Designing a nanobody against a Bacillales ABM domain protein

The target is an ABM domain-containing protein from Bacillales, possibly one domain of a longer chain. The site is mostly helical, with neighboring strands and loops, and mixes acidic, polar and hydrophobic side chains.

Target sequence: MSQFSLFGKFTVEEENRDLLADILLEAAESMKEQEACEVYIVSVSESEADAVYVYETWRDEEAHQASLSLEVTQKLISRAKPIITGMERIQSLKTLGGKGV

Starting nanobody (VHH) sequence: QVQLQESGGGLVQTGGSLRLSCKASGRTSDINLMAWSRQAPGKQREFVASIFIKSGRTYYSGSVKGRFTVSRDNAKETVYLQMNDLKPEDSAVYYCAAIRMSDNYWIFDAEYYWGRGTQVTVSS

This is the structural model for those sequences.
């Protein structure tokens, strides 16, 4: 059965990039307890001092939406929203399989 | 603006049952996800169950799966939590939440509305 992935980018003031990355990594660690979340990866680019990227894979789209009910997601929102200056969902993907999924 | 009113909490013995209700009022037409969470003294609030209003699909935490059932009555704008085989560790304040999403993929577009909570106490 195919999975639902999304790839997104959050922007911040440069002084807050490490803080946002830390907030997202804390969320990623908590996702280890979430069976419906298969992949949760936080990345930065050397060419963008104001951005943090997240790649997520969920069992399906409704499972991702249902994650909004989780305390980890609500904590992420409350901590990150005040410091982000923008966000972009680069792509939503139907994940067909592969190594690591 | 959404207002949520929980009811149905109380004191019950281990092994007993309770049914919680959450009535939504106000601007509810674009609410697609409703959930139950709970918070015991000294613990963080934790997810219990959720239901998608349009599809009816449900999700449960592992600790309640098989014992609790979330359901909806869209005509009454109400969701329910049927709690069976209650255990002392189920004792908590139970909160209803409604989640408005304008774009299913953007977590920061979500708006959360919370009820005041209803106490469930399970005696041994």

All structures and outcomes here are computed predictions, untested by experiment. Residues are numbered sequentially along each chain, not by an antibody scheme. Every mutation is in the binder, whose three binding loops are CDR1, CDR2 and CDR3. Each mutant is made from and compared with the parent, the best design so far.

1. Problem: What happens on changing leucine 33 to alanine in CDR1 and aspartate 109 to asparagine in CDR3? Solution: The mutant scores far below the parent and is dropped. In the parent, Leu33 rests against target Ala66, while Asp109 only grazes target Met87. The mutant cannot be placed reliably on the target, so its contacts are unknown and neither mutation can be singled out.

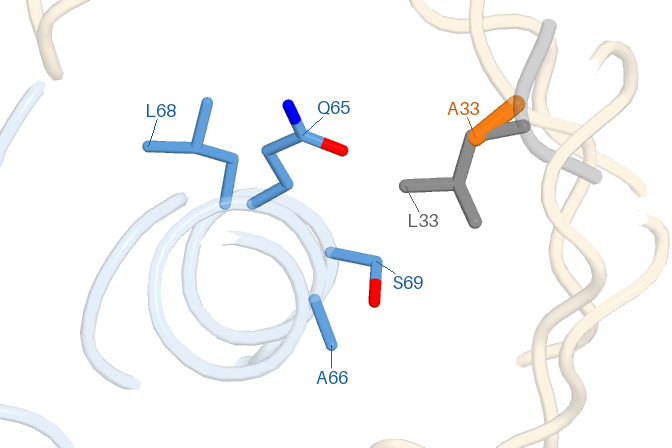
Leucine 33 to alanine near target Gln65, Ala66, Leu68 and Ser69, with the old side chain gray, the new one orange and target residues blue. These views use one predicted model apiece and draw its polar contacts as dashes; a bond that most other predictions lack is treated as absent in the text.

2. Problem: What comes of phenylalanine 52 to isoleucine in CDR2, with asparagine 104 to glutamine in CDR3? Solution: This mutant scores above the parent and replaces it. Ile52 keeps the ring's contacts with target Glu62 and Ala66, and position 104 has little contact before or after. Binder Leu33 gains target Leu68 and Ser69, although binder Arg45 loses its bonds to target Glu71 and Gln74. A smaller residue at 52 may let neighbors settle closer, but the two mutations are not tested apart.

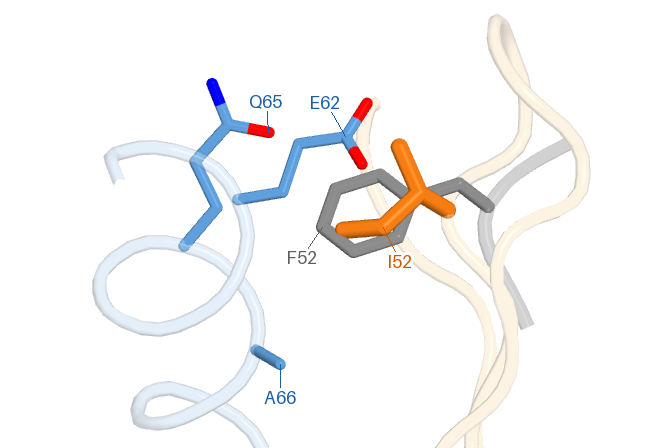
Phenylalanine 52 to isoleucine, beside target Glu62, Gln65 and Ala66.

3. Problem: How does tryptophan 106 to asparagine in CDR3 fare? Solution: It is expected to give a stronger binder and is carried forward. Trp106 contacts target Leu6, Phe10, Glu56 and several others, whereas Asn106 meets only target Met87. However, binder Tyr105 now lies against target Phe4 and Leu6 and hydrogen-bonds to Glu61. The bulky indole may have been keeping its neighbor out of a more favorable position.

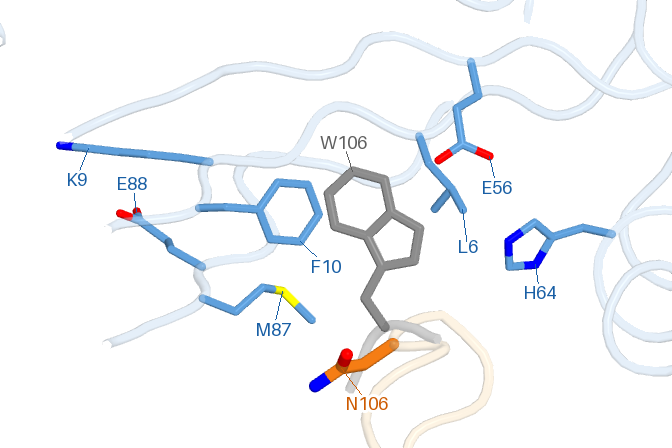
Tryptophan 106 to asparagine, among target residues including Leu6, Phe10, Glu56 and Met87.

4. Problem: What about serine 55 to lysine in CDR2, with isoleucine 107 to methionine in CDR3? Solution: The pair scores below the parent, which stays. Lys55 replaces a hydrogen bond to target Glu62 with a salt bridge, while Met107 keeps target Leu76 and Ile77 but loses Leu68. The new charge pair may not repay the lost packing and the cost of ordering two flexible side chains, though either mutation could be responsible.

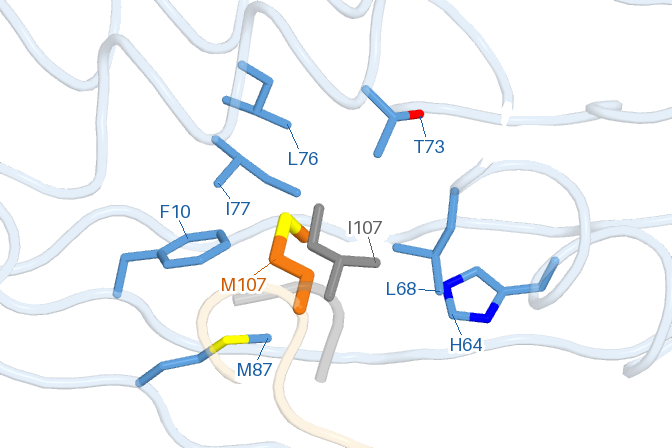
Isoleucine 107 to methionine, with target residues including Leu68, Leu76 and Ile77.

5. Problem: What does arginine 57 to tryptophan do in CDR2? Solution: A weaker binder is expected, so arginine stays. Arg57 forms salt bridges with target Asp60 and Glu62, despite lying near target Arg59. Tryptophan instead lies against target Glu62, Ala63 and Ala66, and binder Ser55 loses its hydrogen bond. Binder Arg45 regains its polar contacts, but that apparently does not offset removing a positive charge from this acidic patch.

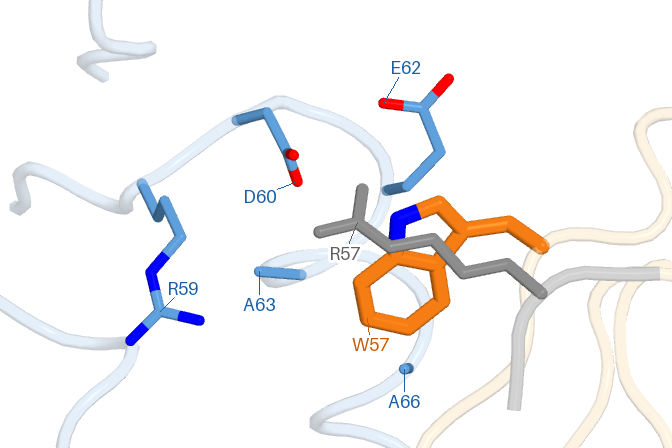
Arginine 57 to tryptophan, near target Arg59, Asp60, Glu62, Ala63 and Ala66.

6. Problem: How does the design respond to isoleucine 52 to tyrosine? Solution: It scores far below the parent, and isoleucine is retained. Tyr52 still touches target Glu62 and Gln65 but loses Ala66, and binder Leu33 loses target Leu68. Binder Arg45 again recovers its bonds without rescuing the design. As with the original phenylalanine, a ring here may hinder close packing of CDR1 on the helix.

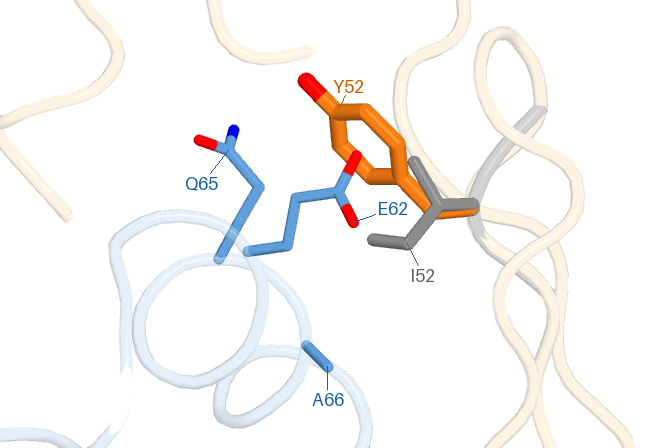
Isoleucine 52 to tyrosine, beside target Glu62, Gln65 and Ala66.

7. Problem: What follows from serine 50 to tryptophan in CDR2 and tyrosine 105 to tryptophan in CDR3? Solution: The mutant is expected to be a much weaker binder and is set aside. Trp50 presses on target Ala66 and Ser69, which serine only brushes. Trp105 shifts toward target Phe10, Met87 and Glu88, giving up Phe4, Leu6 and the hydrogen bond to Glu61. Losing that tyrosine anchor is a plausible cause, as is crowding at position 50.

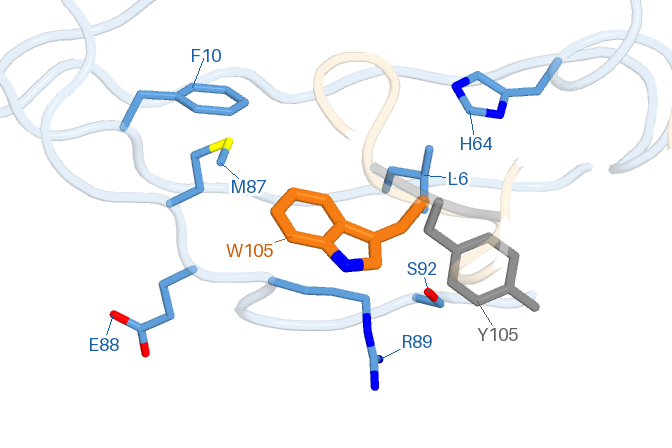
Tyrosine 105 to tryptophan, with target residues including Leu6, Phe10, Met87, Glu88 and Arg89.

8. Problem: What is the effect of tyrosine 59 to leucine in CDR2, with glutamine 104 to asparagine? Solution: Scoring above the parent, this mutant becomes the new one. Tyr59 packs against target Ala63 and Ala66, whereas Leu59 hardly reaches the target. The restored Asn104 exchanges a hydrogen bond to target Glu61 for a backbone one to Arg89. Binder Ser50 gains a hydrogen bond to target Ser69, and binder Phe108 reaches target Leu76. The benefit may come from this wider adjustment and cannot be assigned to either mutation.

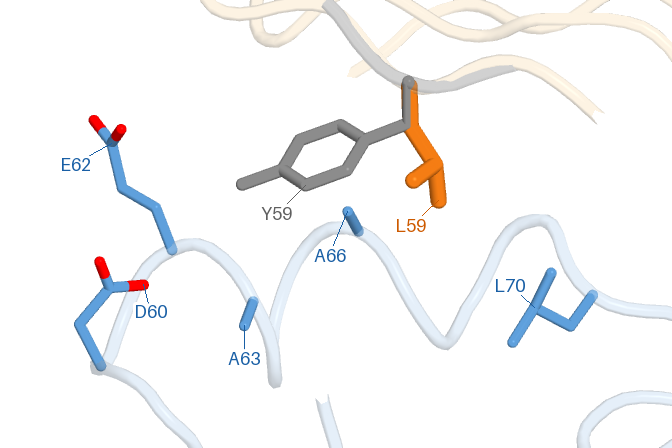
Tyrosine 59 to leucine, near target residues including Ala63, Ala66 and Leu70.

9. Problem: How do isoleucine 99 to valine and isoleucine 107 to valine, both in CDR3, turn out? Solution: The mutant scores about level with the parent, which is kept. Val99 holds target Leu68 but loses Ser69, and Val107 trades target Leu76 for Thr73 while keeping Leu68 and Ile77. Valine is also branched and hydrophobic, which probably preserves enough of the packing.

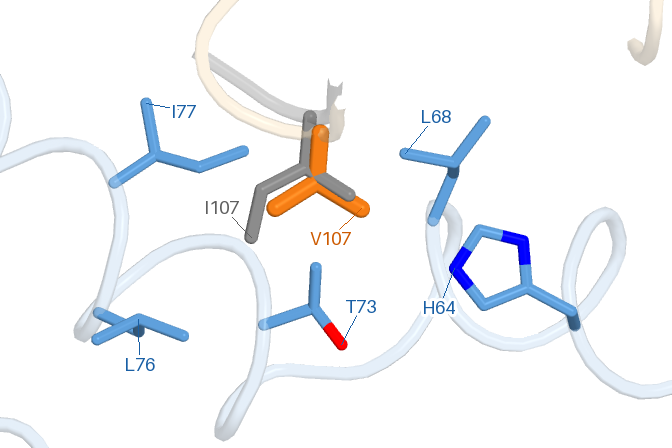
Isoleucine 107 to valine, among target His64, Leu68, Thr73, Leu76 and Ile77.

10. Problem: What results from alanine 35 to histidine in CDR1 and isoleucine 52 to histidine? Solution: A much weaker binder is predicted, and neither mutation is kept. His35 makes fuller contact with target Ser69, and His52 adds hydrogen bonds to target Gln65 and the Glu62 backbone. Meanwhile, binder Asn32 and Leu33 both lose target Gln65, and Leu33 also loses target Leu68. One or both rings may gain local contacts at the price of displacing CDR1.

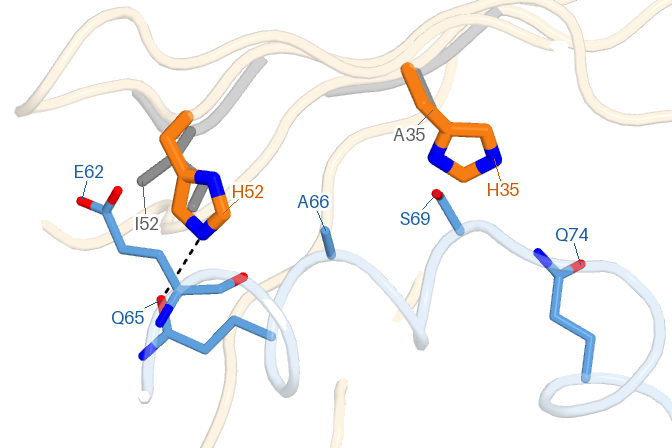
Isoleucine 52 to histidine and alanine 35 to histidine, with target Glu62, Gln65, Ala66, Ser69 and Gln74.

11. Problem: What does tyrosine 105 to isoleucine do? Solution: It scores below the parent, so tyrosine remains. Ile105 preserves the contacts with target Phe4 and Leu6 but loses Glu61 and His64. The backbone hydrogen bonds from binder positions 104 and 105 to target Arg89 also disappear. Hydrophobicity alone seems insufficient where tyrosine offers both a ring for packing and a hydroxyl for the carboxylate.

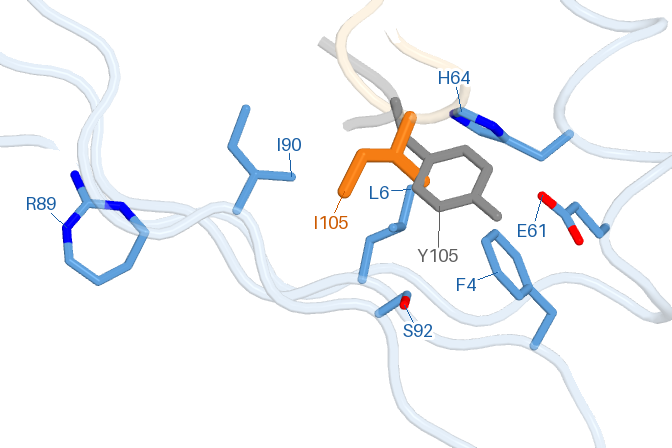
Tyrosine 105 to isoleucine, near target residues including Phe4, Leu6, Glu61, His64 and Arg89.

12. Problem: What about isoleucine 99 to leucine with tyrosine 112 to proline, both in CDR3? Solution: The result scores far below the parent and is discarded. In the parent, Ile99 touches target Leu68 and Ser69, while Tyr112 lies against target Leu68, Gln74 and Ile77 and hydrogen-bonds to the Leu68 backbone. No dependable model of the mutant complex emerges. Proline removes the aromatic ring and constrains the backbone, making it a suspect, though leucine may contribute.

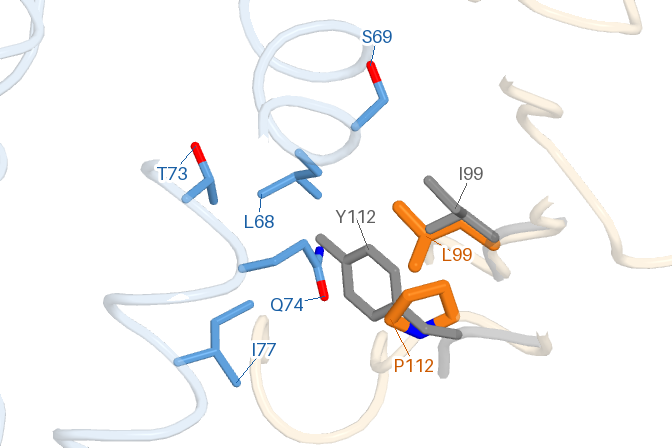
Tyrosine 112 to proline and isoleucine 99 to leucine, with target Leu68, Ser69, Thr73, Gln74 and Ile77.

13. Problem: How does isoleucine 107 to proline fare? Solution: This mutant is expected to be a weaker binder, leaving the parent in place. Ile107 spans target Leu68, Leu76 and Ile77, but proline reaches only Ile77, and binder Leu33 also loses target Leu68. Contact with that leucine may be what matters here, since the tolerated valine keeps it and both methionine and proline lose it.

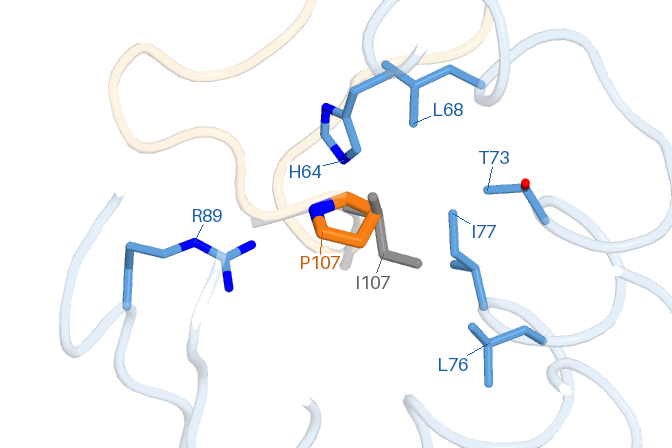
Isoleucine 107 to proline, among target residues including Leu68, Leu76 and Ile77.

14. Problem: What comes of isoleucine 52 to valine in CDR2 and phenylalanine 108 to valine in CDR3? Solution: Together they score far below the parent and are not adopted. Val52 only skims target Glu62 and Gln65. Phe108 sits among target Phe10, Leu76, Ile77, Ala80, Lys81 and Ile84, whereas Val108 keeps the backbone hydrogen bond to target Lys81 but packs only against Met87. Emptying this largely hydrophobic pocket probably hurts, although that mutation is not tested alone.

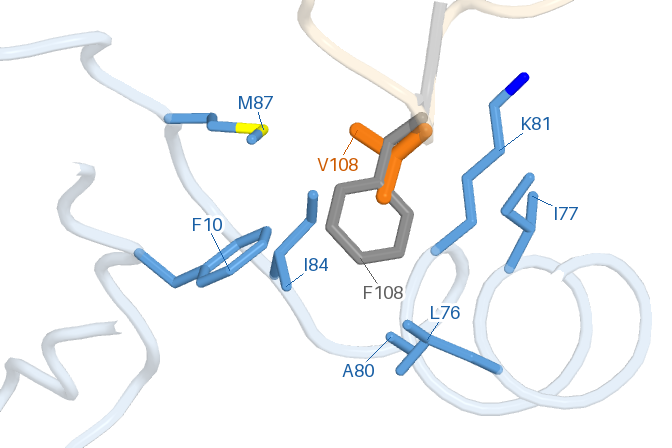
Phenylalanine 108 to valine, with target Phe10, Leu76, Ile77, Ala80, Lys81, Ile84 and Met87.

15. Problem: What happens with alanine 35 to valine and tyrosine 112 to aspartate? Solution: The expectation is a much weaker binder, so the parent stands. Val35 gains packing against target Ser69 while binder Ile99 loses it. Asp112 gives up tyrosine's packing and hydrogen bond, leaving a faint contact with target Gln74. A short, charged side chain seems ill suited beside target Leu68 and Ile77, but the valine may share the blame.

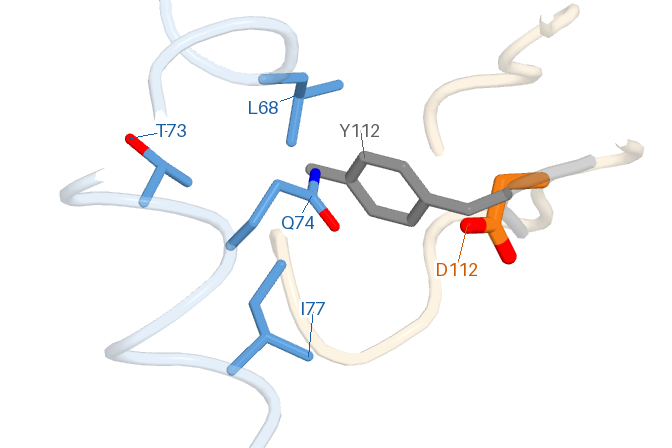
Tyrosine 112 to aspartate, near target Leu68, Thr73, Gln74 and Ile77.

16. Problem: What is the effect of asparagine 106 to tyrosine with tyrosine 112 to tryptophan? Solution: The mutant scores far below the parent and is dropped. Tyr106 only grazes target Met87, against which asparagine packs. Trp112 covers the same target residues as tyrosine but lacks the hydrogen bond to the Leu68 backbone, and binder Asn32 and Leu33 lose target Gln65. The missing bond, renewed bulk at position 106, or both could explain the decline.

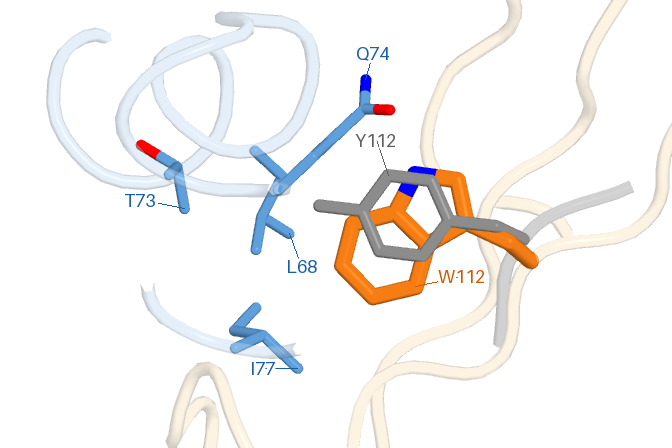
Tyrosine 112 to tryptophan, near target Leu68, Thr73, Gln74 and Ile77.

The best design overall is mutant 8, which scores far above the start and has a confidently predicted interface. It carries phenylalanine 52 to isoleucine, tyrosine 59 to leucine and tryptophan 106 to asparagine, with position 104 back at its original asparagine.

Final sequence: QVQLQESGGGLVQTGGSLRLSCKASGRTSDINLMAWSRQAPGKQREFVASIIIKSGRTLYSGSVKGRFTVSRDNAKETVYLQMNDLKPEDSAVYYCAAIRMSDNYNIFDAEYYWGRGTQVTVSS

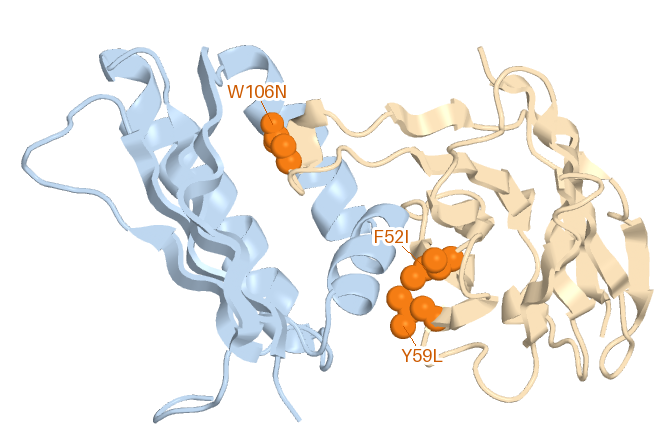
The whole final complex, with the target pale blue, the binder pale orange and side chains that differ from the start as orange spheres.

Against this target, the predictions favor an interface carried largely by hydrophobic and aromatic residues in CDR3. Binder Phe108 fills the pocket around target Phe10, Ile77 and Ile84, while branched side chains at binder positions 99 and 107, isoleucine or valine, cover target Leu68. Tyrosine is favored at binder positions 105 and 112, where it combines packing with hydrogen bonds to target Glu61 and the Leu68 backbone, respectively.

Along the target helix bearing Glu62 and Ala66, the predictions favor binder Leu33, a medium aliphatic residue at 52, serines that hydrogen-bond at 50 and 55, and a positive Arg57 facing target Asp60 and Glu62. Single mutations argue against tyrosine at binder position 52, tryptophan at 57 or 106, isoleucine at 105 and proline at 107. Paired mutations suggest, less firmly, avoiding larger residues at 35 and 50, smaller ones at 33 and 108, and replacement of Tyr112. Above all, the predictions favor side chains that leave room for their neighbors, such as the compact Asn106, over bulk that adds local contacts while disturbing others.